An arginine stood out on the helical surface of the target, a DUF3077 domain-containing protein, offering a positive charge beside a stretch rich in alanine and leucine. A 78-residue minibinder lay against this surface, mainly through its third helix.

Target sequence: MLKIVPDPPLLSTDSPHCLEDILVHAGEHLACALAVGQQAVLLHPDRHGQALVRTALHEMETARWRVEQALACVQVAH

Starting binder: MSKWEKVIAEIDKKVEKIASRIKPEDMKAYEERKKFVKKLLEESSLDADSKAFVAAGMMYYGYVDLAVNILLNESANQ

Modelled complex:
Amino acid sequence: MLKIVPDPPLLSTDSPHCLEDILVHAGEHLACALAVGQQAVLLHPDRHGQALVRTALHEMETARWRVEQALACVQVAH
Amino acid sequence: MSKWEKVIAEIDKKVEKIASRIKPEDMKAYEERKKFVKKLLEESSLDADSKAFVAAGMMYYGYVDLAVNILLNESANQ
Repeated sequence: MLKIVPDPPLLSTDSPHCLEDILVHAGEHLACALAVGQQAVLLHPDRHGQALVRTALHEMETARWRVEQALACVQVAH
Repeated sequence: MSKWEKVIAEIDKKVEKIASRIKPEDMKAYEERKKFVKKLLEESSLDADSKAFVAAGMMYYGYVDLAVNILLNESANQ
């Protein structure tokens, strides 16, 4: 079991629709899901039918990068 | 419902919580992604857990994409 628990920086609001809070939690979820998925591939190196799994891993990596860029953009107050 | 269908349904619930802020064209793209993912998984011979992982990755990317677009669009108006 992999559990990555970064500091929860923006949980002070009660708004269930705070986009920054949603994206922080999404980033944490994606980091955990990537670690699990990468580990599962290593433990079962069967490449049979794995193109879809590799696509899902790539999309998770892309989503994580997009979350990081969006949060950096918003959190840099100009 | 199968594991992967439950995953998609759970992600749909997250999308519904932000639906009022989603542009129509973005919601259409999300729905087309969902149709594509369902077709891929229905045609795939992957086991149930792998299908659930693929559904999670590809649909969660769709959800993150919606949330990021809202955040960046609303921030650009400041």

Every structure and every effect on binding described here was computed, and none was measured.

## Design 1: S75→L

The predicted effect of S75→L was positive. Near the end of helix 3, serine had only grazed target V74, whereas leucine packed against it, probably a better match for an apolar neighbour. Although binder L71 lost target L23, this design became the current lead.

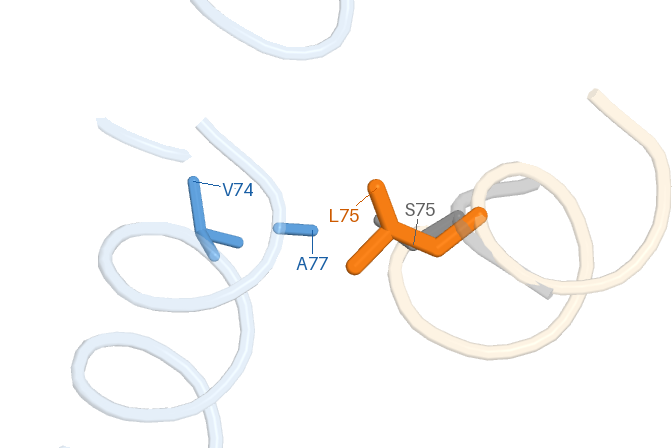
S75→L near target V74 and A77, with the old side chain gray, the new one orange and target residues blue. In every panel, a dashed line is a polar contact in that particular model; the discussion ignores those that don't recur across predictions.

## Design 2: A56→F + M58→F

A56→F + M58→F came out far ahead in the prediction. Both old helix 3 residues had made only marginal contact. Binder F56 now reached target V5, H29, A33 and M60, while F58 covered target T55, A56 and E59. Binder Y60 also gained a hydrogen bond to target H29. The rings probably buried more surface, though neither could be credited alone. Both were kept.

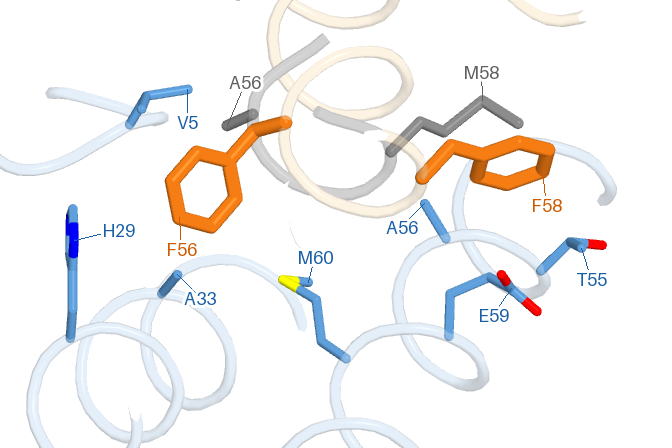
A56→F + M58→F among target V5, H29, A33, T55, A56, E59 and M60.

## Design 3: Y61→K

Y61→K improved predicted binding. Midway along helix 3, lysine met the same target residues as tyrosine: E59, T62 and A63. Its charge may have suited the nearby glutamate, although no salt bridge appeared. The swap joined the current lead.

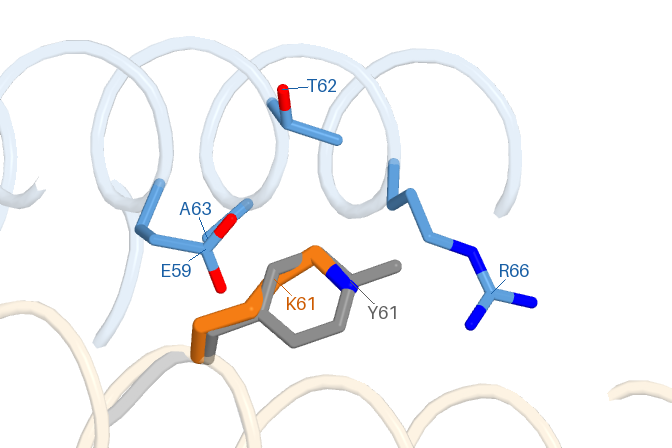
Y61→K beside target E59, T62, A63 and R66.

## Design 4: D65→W

D65→W left predicted binding essentially unchanged. This helix 3 position traded a salt bridge with target R66 for packing against target T62 and R66, while binder K61 paired with target E59. Gains and losses may have cancelled, and the swap was not kept.

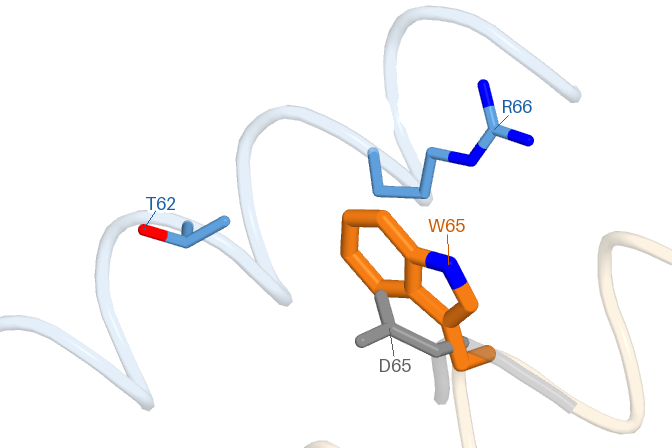
D65→W next to target T62 and R66.

## Design 5: V68→N

V68→N was predicted to destabilize the complex. From helix 3, valine had rested against target L23, R66 and A70, but asparagine retained only L23. A polar amide probably paid a price for shedding water in this largely apolar patch, and valine stayed.

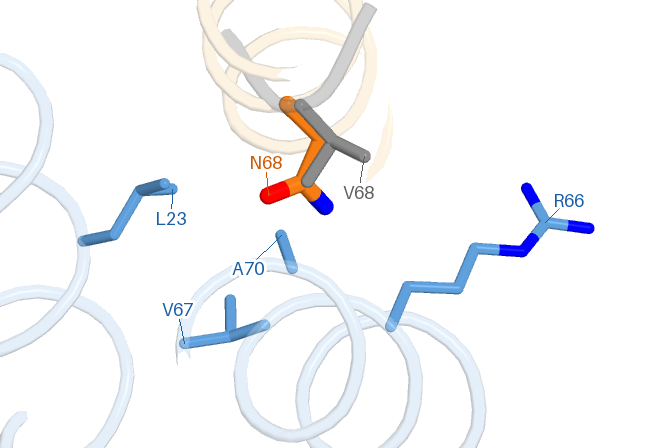
V68→N among target L23, R66, V67 and A70.

## Design 6: Y60→I

Y60→I ranked lower than the current lead. The helix 3 tyrosine had spanned target A26, H29 and L30 and hydrogen-bonded to the histidine. Isoleucine reached only L30, suggesting that hydrophobicity could not replace the ring's reach and hydroxyl group.

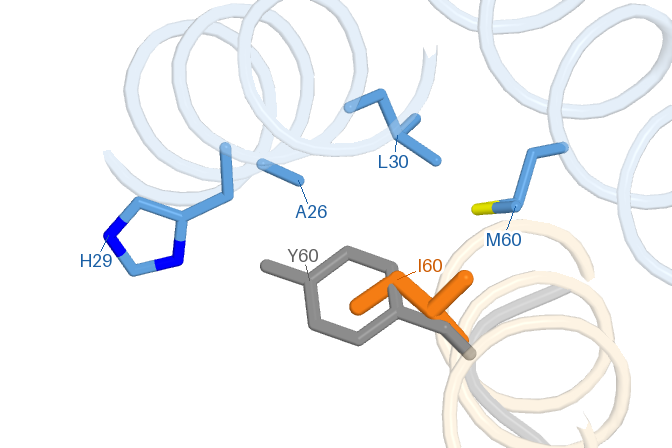
Y60→I facing target A26, H29, L30 and M60.

## Design 7: G57→K

The predicted effect of G57→K was strongly negative. Glycine had brushed target A56, E59 and M60, and the variant could not be placed reliably on the target. Helix 3 probably approached too closely here to admit a long, charged side chain.

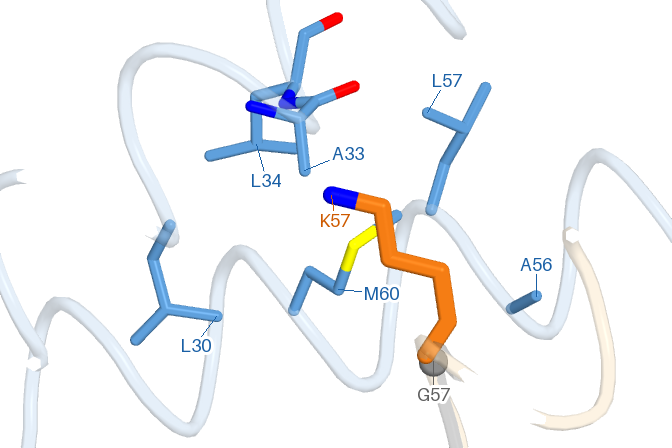
G57→K laid onto the earlier design's pose, amid target L30, A33, L34, A56, L57 and M60.

## Design 8: Y63→L

Y63→L came out far behind in the prediction. Leucine actually packed against target I22, which tyrosine had scarcely reached, so the local contact did not explain the result. Binder D47, V68 and L75 all lost contacts, perhaps because helix 3 sat differently.

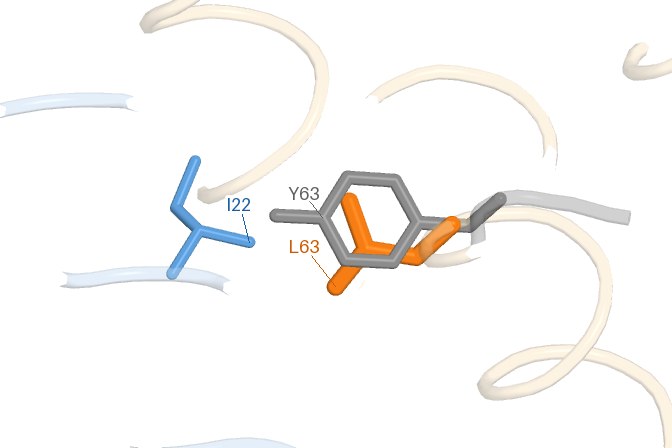
Y63→L alongside target I22.

## Design 9: I70→S

With I70→S, predicted binding was about the same. Shortening this helix 3 side chain removed most of its contact with target L19. Binder I18 moved against that leucine and binder R21 hydrogen-bonded to the backbone of target S15, possibly compensating. The current lead stood.

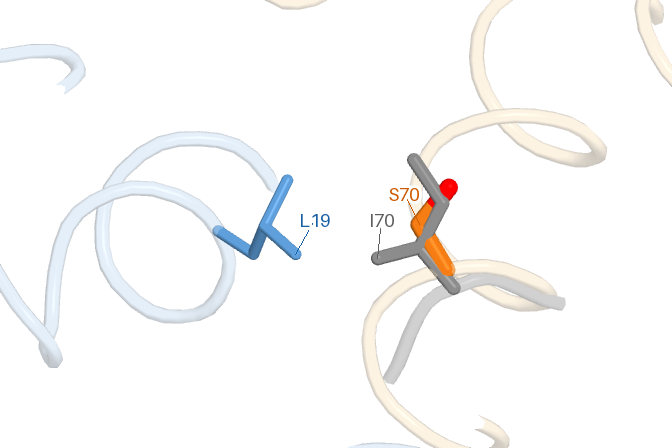
I70→S close to target L19.

## Design 10: F56→Y + I70→Y

F56→Y + I70→Y sharply reduced predicted binding. On helix 3, Y56 kept target A33 and M60 but lost H29, while Y70 met target L19 as isoleucine had. Binder Y60 also lost its hydrogen bond to target H29. Disruption around the histidine was a plausible cause, but neither swap was tested alone.

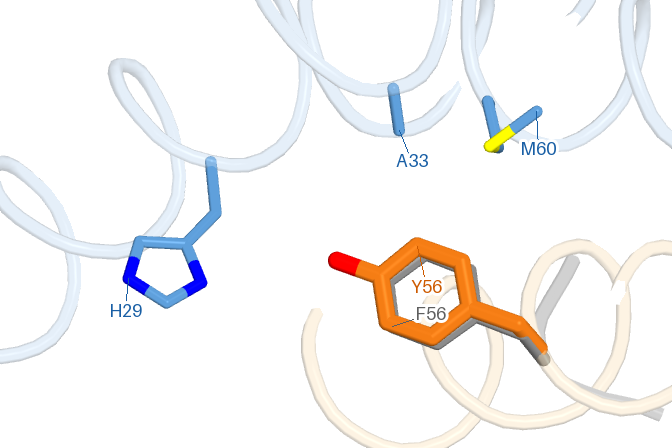
F56→Y with target H29, A33 and M60.

## Design 11: F58→W

F58→W ranked about level with the current lead. Tryptophan preserved the packing against target T55, A56 and E59 and added a hydrogen bond to the threonine. Phenylalanine apparently covered this patch well enough already, and it was retained.

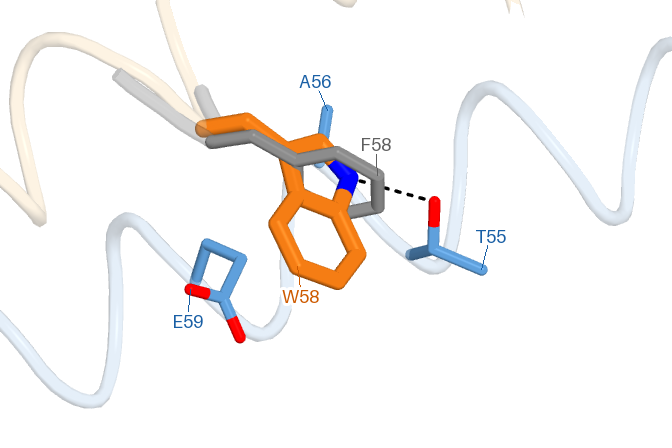
F58→W over target T55, A56 and E59.

## Design 12: D47→E

The predicted effect of D47→E was neutral. In the loop before helix 3, aspartate had formed a salt bridge with target R47, whereas the longer glutamate found no lasting partner. The bridge seemed to contribute little, as is common where water competes. Aspartate stayed.

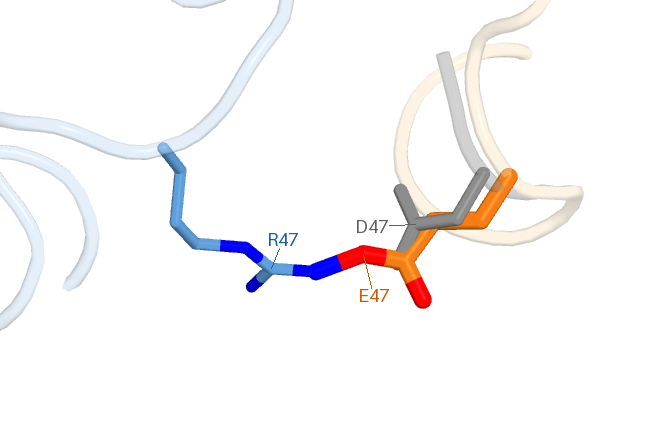
D47→E near target R47.

## Design 13: F53→I

F53→I made little difference to predicted binding and was set aside. Early in helix 3, phenylalanine had nestled among target G37, V53, A56, L57 and M60, which isoleucine only skimmed. The contacts did not explain why so much packing could be given up.

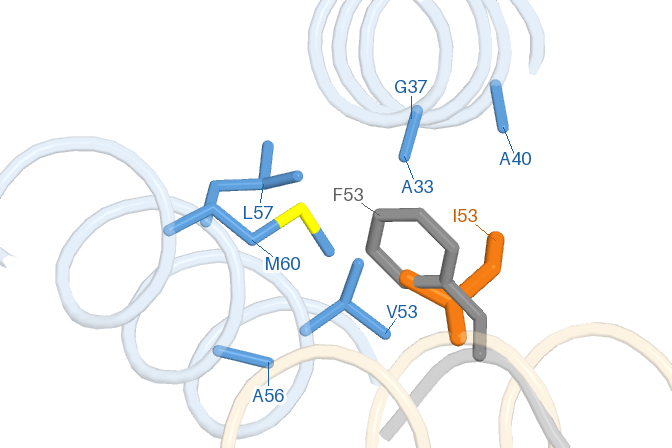
F53→I among target G37, A40, V53, A56, L57 and M60.

## Design 14: S50→Q + A67→L

S50→Q + A67→L came out roughly even in the prediction. Both helix 3 positions had touched the target only lightly. Glutamine now lay against target R47 and V53 and hydrogen-bonded to the H48 backbone, while leucine met target I22 and L23. Binder V68 lost target L23, perhaps offsetting the gains. Neither swap was kept.

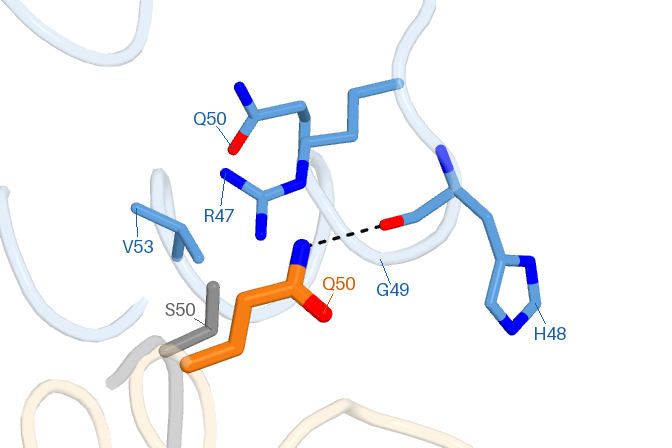
S50→Q beside target R47, H48, G49, Q50 and V53.

## Design 15: L71→W + L72→I

Predicted binding was reduced by L71→W + L72→I. Late in helix 3, tryptophan kept target L19 and V74, added E20 and L23, and exchanged packing against A70 for a hydrogen bond to its backbone. Binder positions 72 and 75, however, both lost target C73. Either the bulky ring or the branched isoleucine could have disturbed the fit.

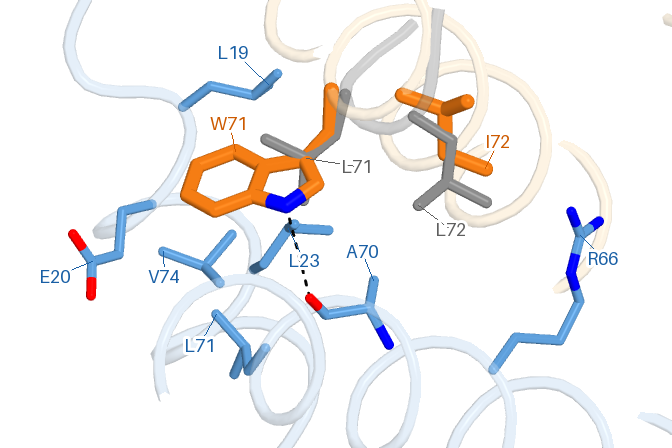
L71→W + L72→I facing target L19, E20, L23, A70 and V74.

## Design 16: K17→R

K17→R had no clear predicted effect. Lysine on helix 1 had just reached target H17, and arginine made no consistent contact. Exchanging positive side chains at the rim probably mattered little, and lysine remained.

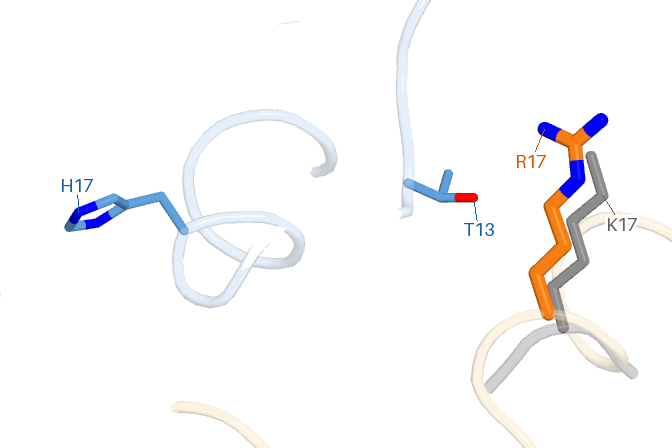
K17→R near target T13 and H17.

## Design 17: Y60→R

Y60→R ranked far lower than the current lead. Tyrosine's packing against target A26, H29 and L30 vanished along with its hydrogen bond, and arginine settled on no partner. As with isoleucine, losing the ring probably hurt, and a charge may have suited this patch still less.

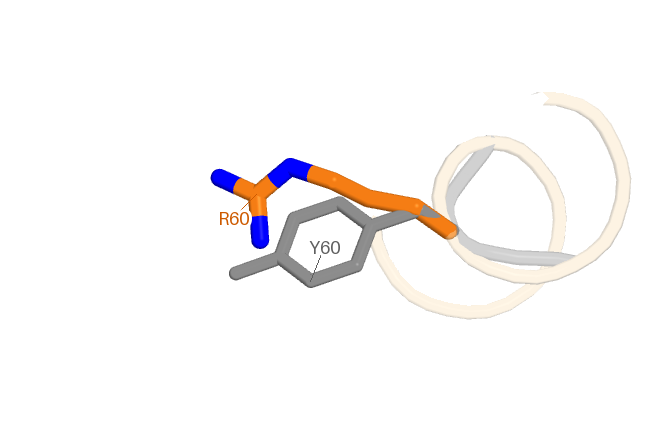
Y60→R with the old binder laid onto the new pose and no target residue near enough to draw.

## Design 18: D65→V

Predicted binding was effectively unchanged by D65→V, which was not adopted. The salt bridge with target R66 gave way to a glancing contact. As with tryptophan here, binder K61 paired with target E59, which may have made up the loss.

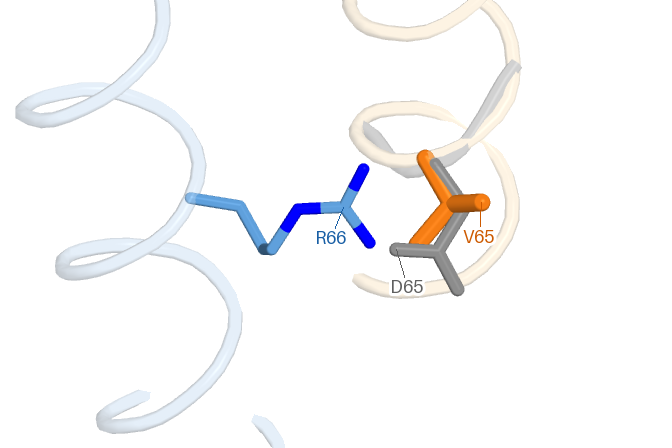
D65→V next to target R66.

## Design 19: S44→W

S44→W was predicted to destabilize the complex severely. The loop serine had sat just within reach of target L52, and the variant yielded no dependable binding arrangement. The large indole may have crowded the target or distorted the loop.

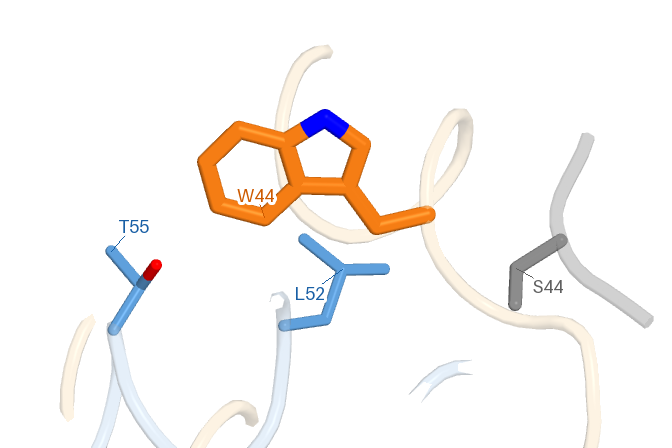
S44→W laid onto the earlier design's pose, near target L52 and T55.

## What the predictions favored

The best design overall was design 3, carrying A56→F + M58→F + Y61→K + S75→L. It ranked far higher than the start, with a confidently predicted interface.

Final binder: MSKWEKVIAEIDKKVEKIASRIKPEDMKAYEERKKFVKKLLEESSLDADSKAFVAFGFMYKGYVDLAVNILLNELANQ

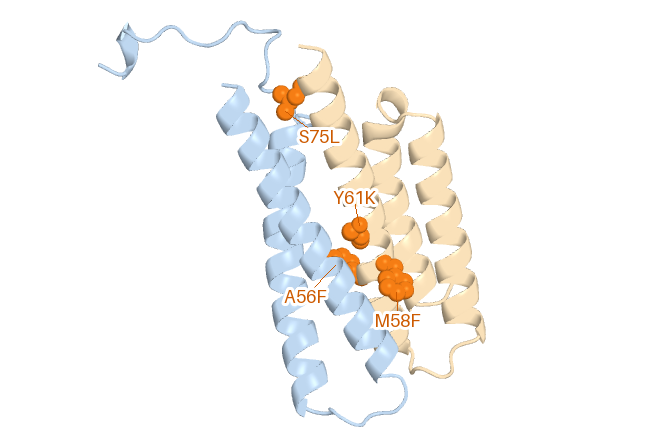
The final complex, with the target pale blue, the binder pale orange and side chains that differ from the start as orange spheres.

The predictions favored a third helix with an aromatic centre and an aliphatic end. Binder F56 and F58, introduced together, covered the patches around target A33 and T55, while binder Y60 supplied a ring and a hydrogen bond at target H29. Further along the binder, lysine was preferred to tyrosine at 61, tyrosine to leucine at 63 and valine to asparagine at 68. Leucines at 71, 72 and 75 covered the region around target C73 and V74.

Binder positions 17, 47, 53 and 65 tolerated the swaps tried, position 70 accepted serine, and added contacts did not always improve predicted binding. The changes to avoid were large side chains at binder G57 or S44, loss of the ring at Y60 or Y63, a polar amide at V68, and the pairs F56→Y + I70→Y and L71→W + L72→I.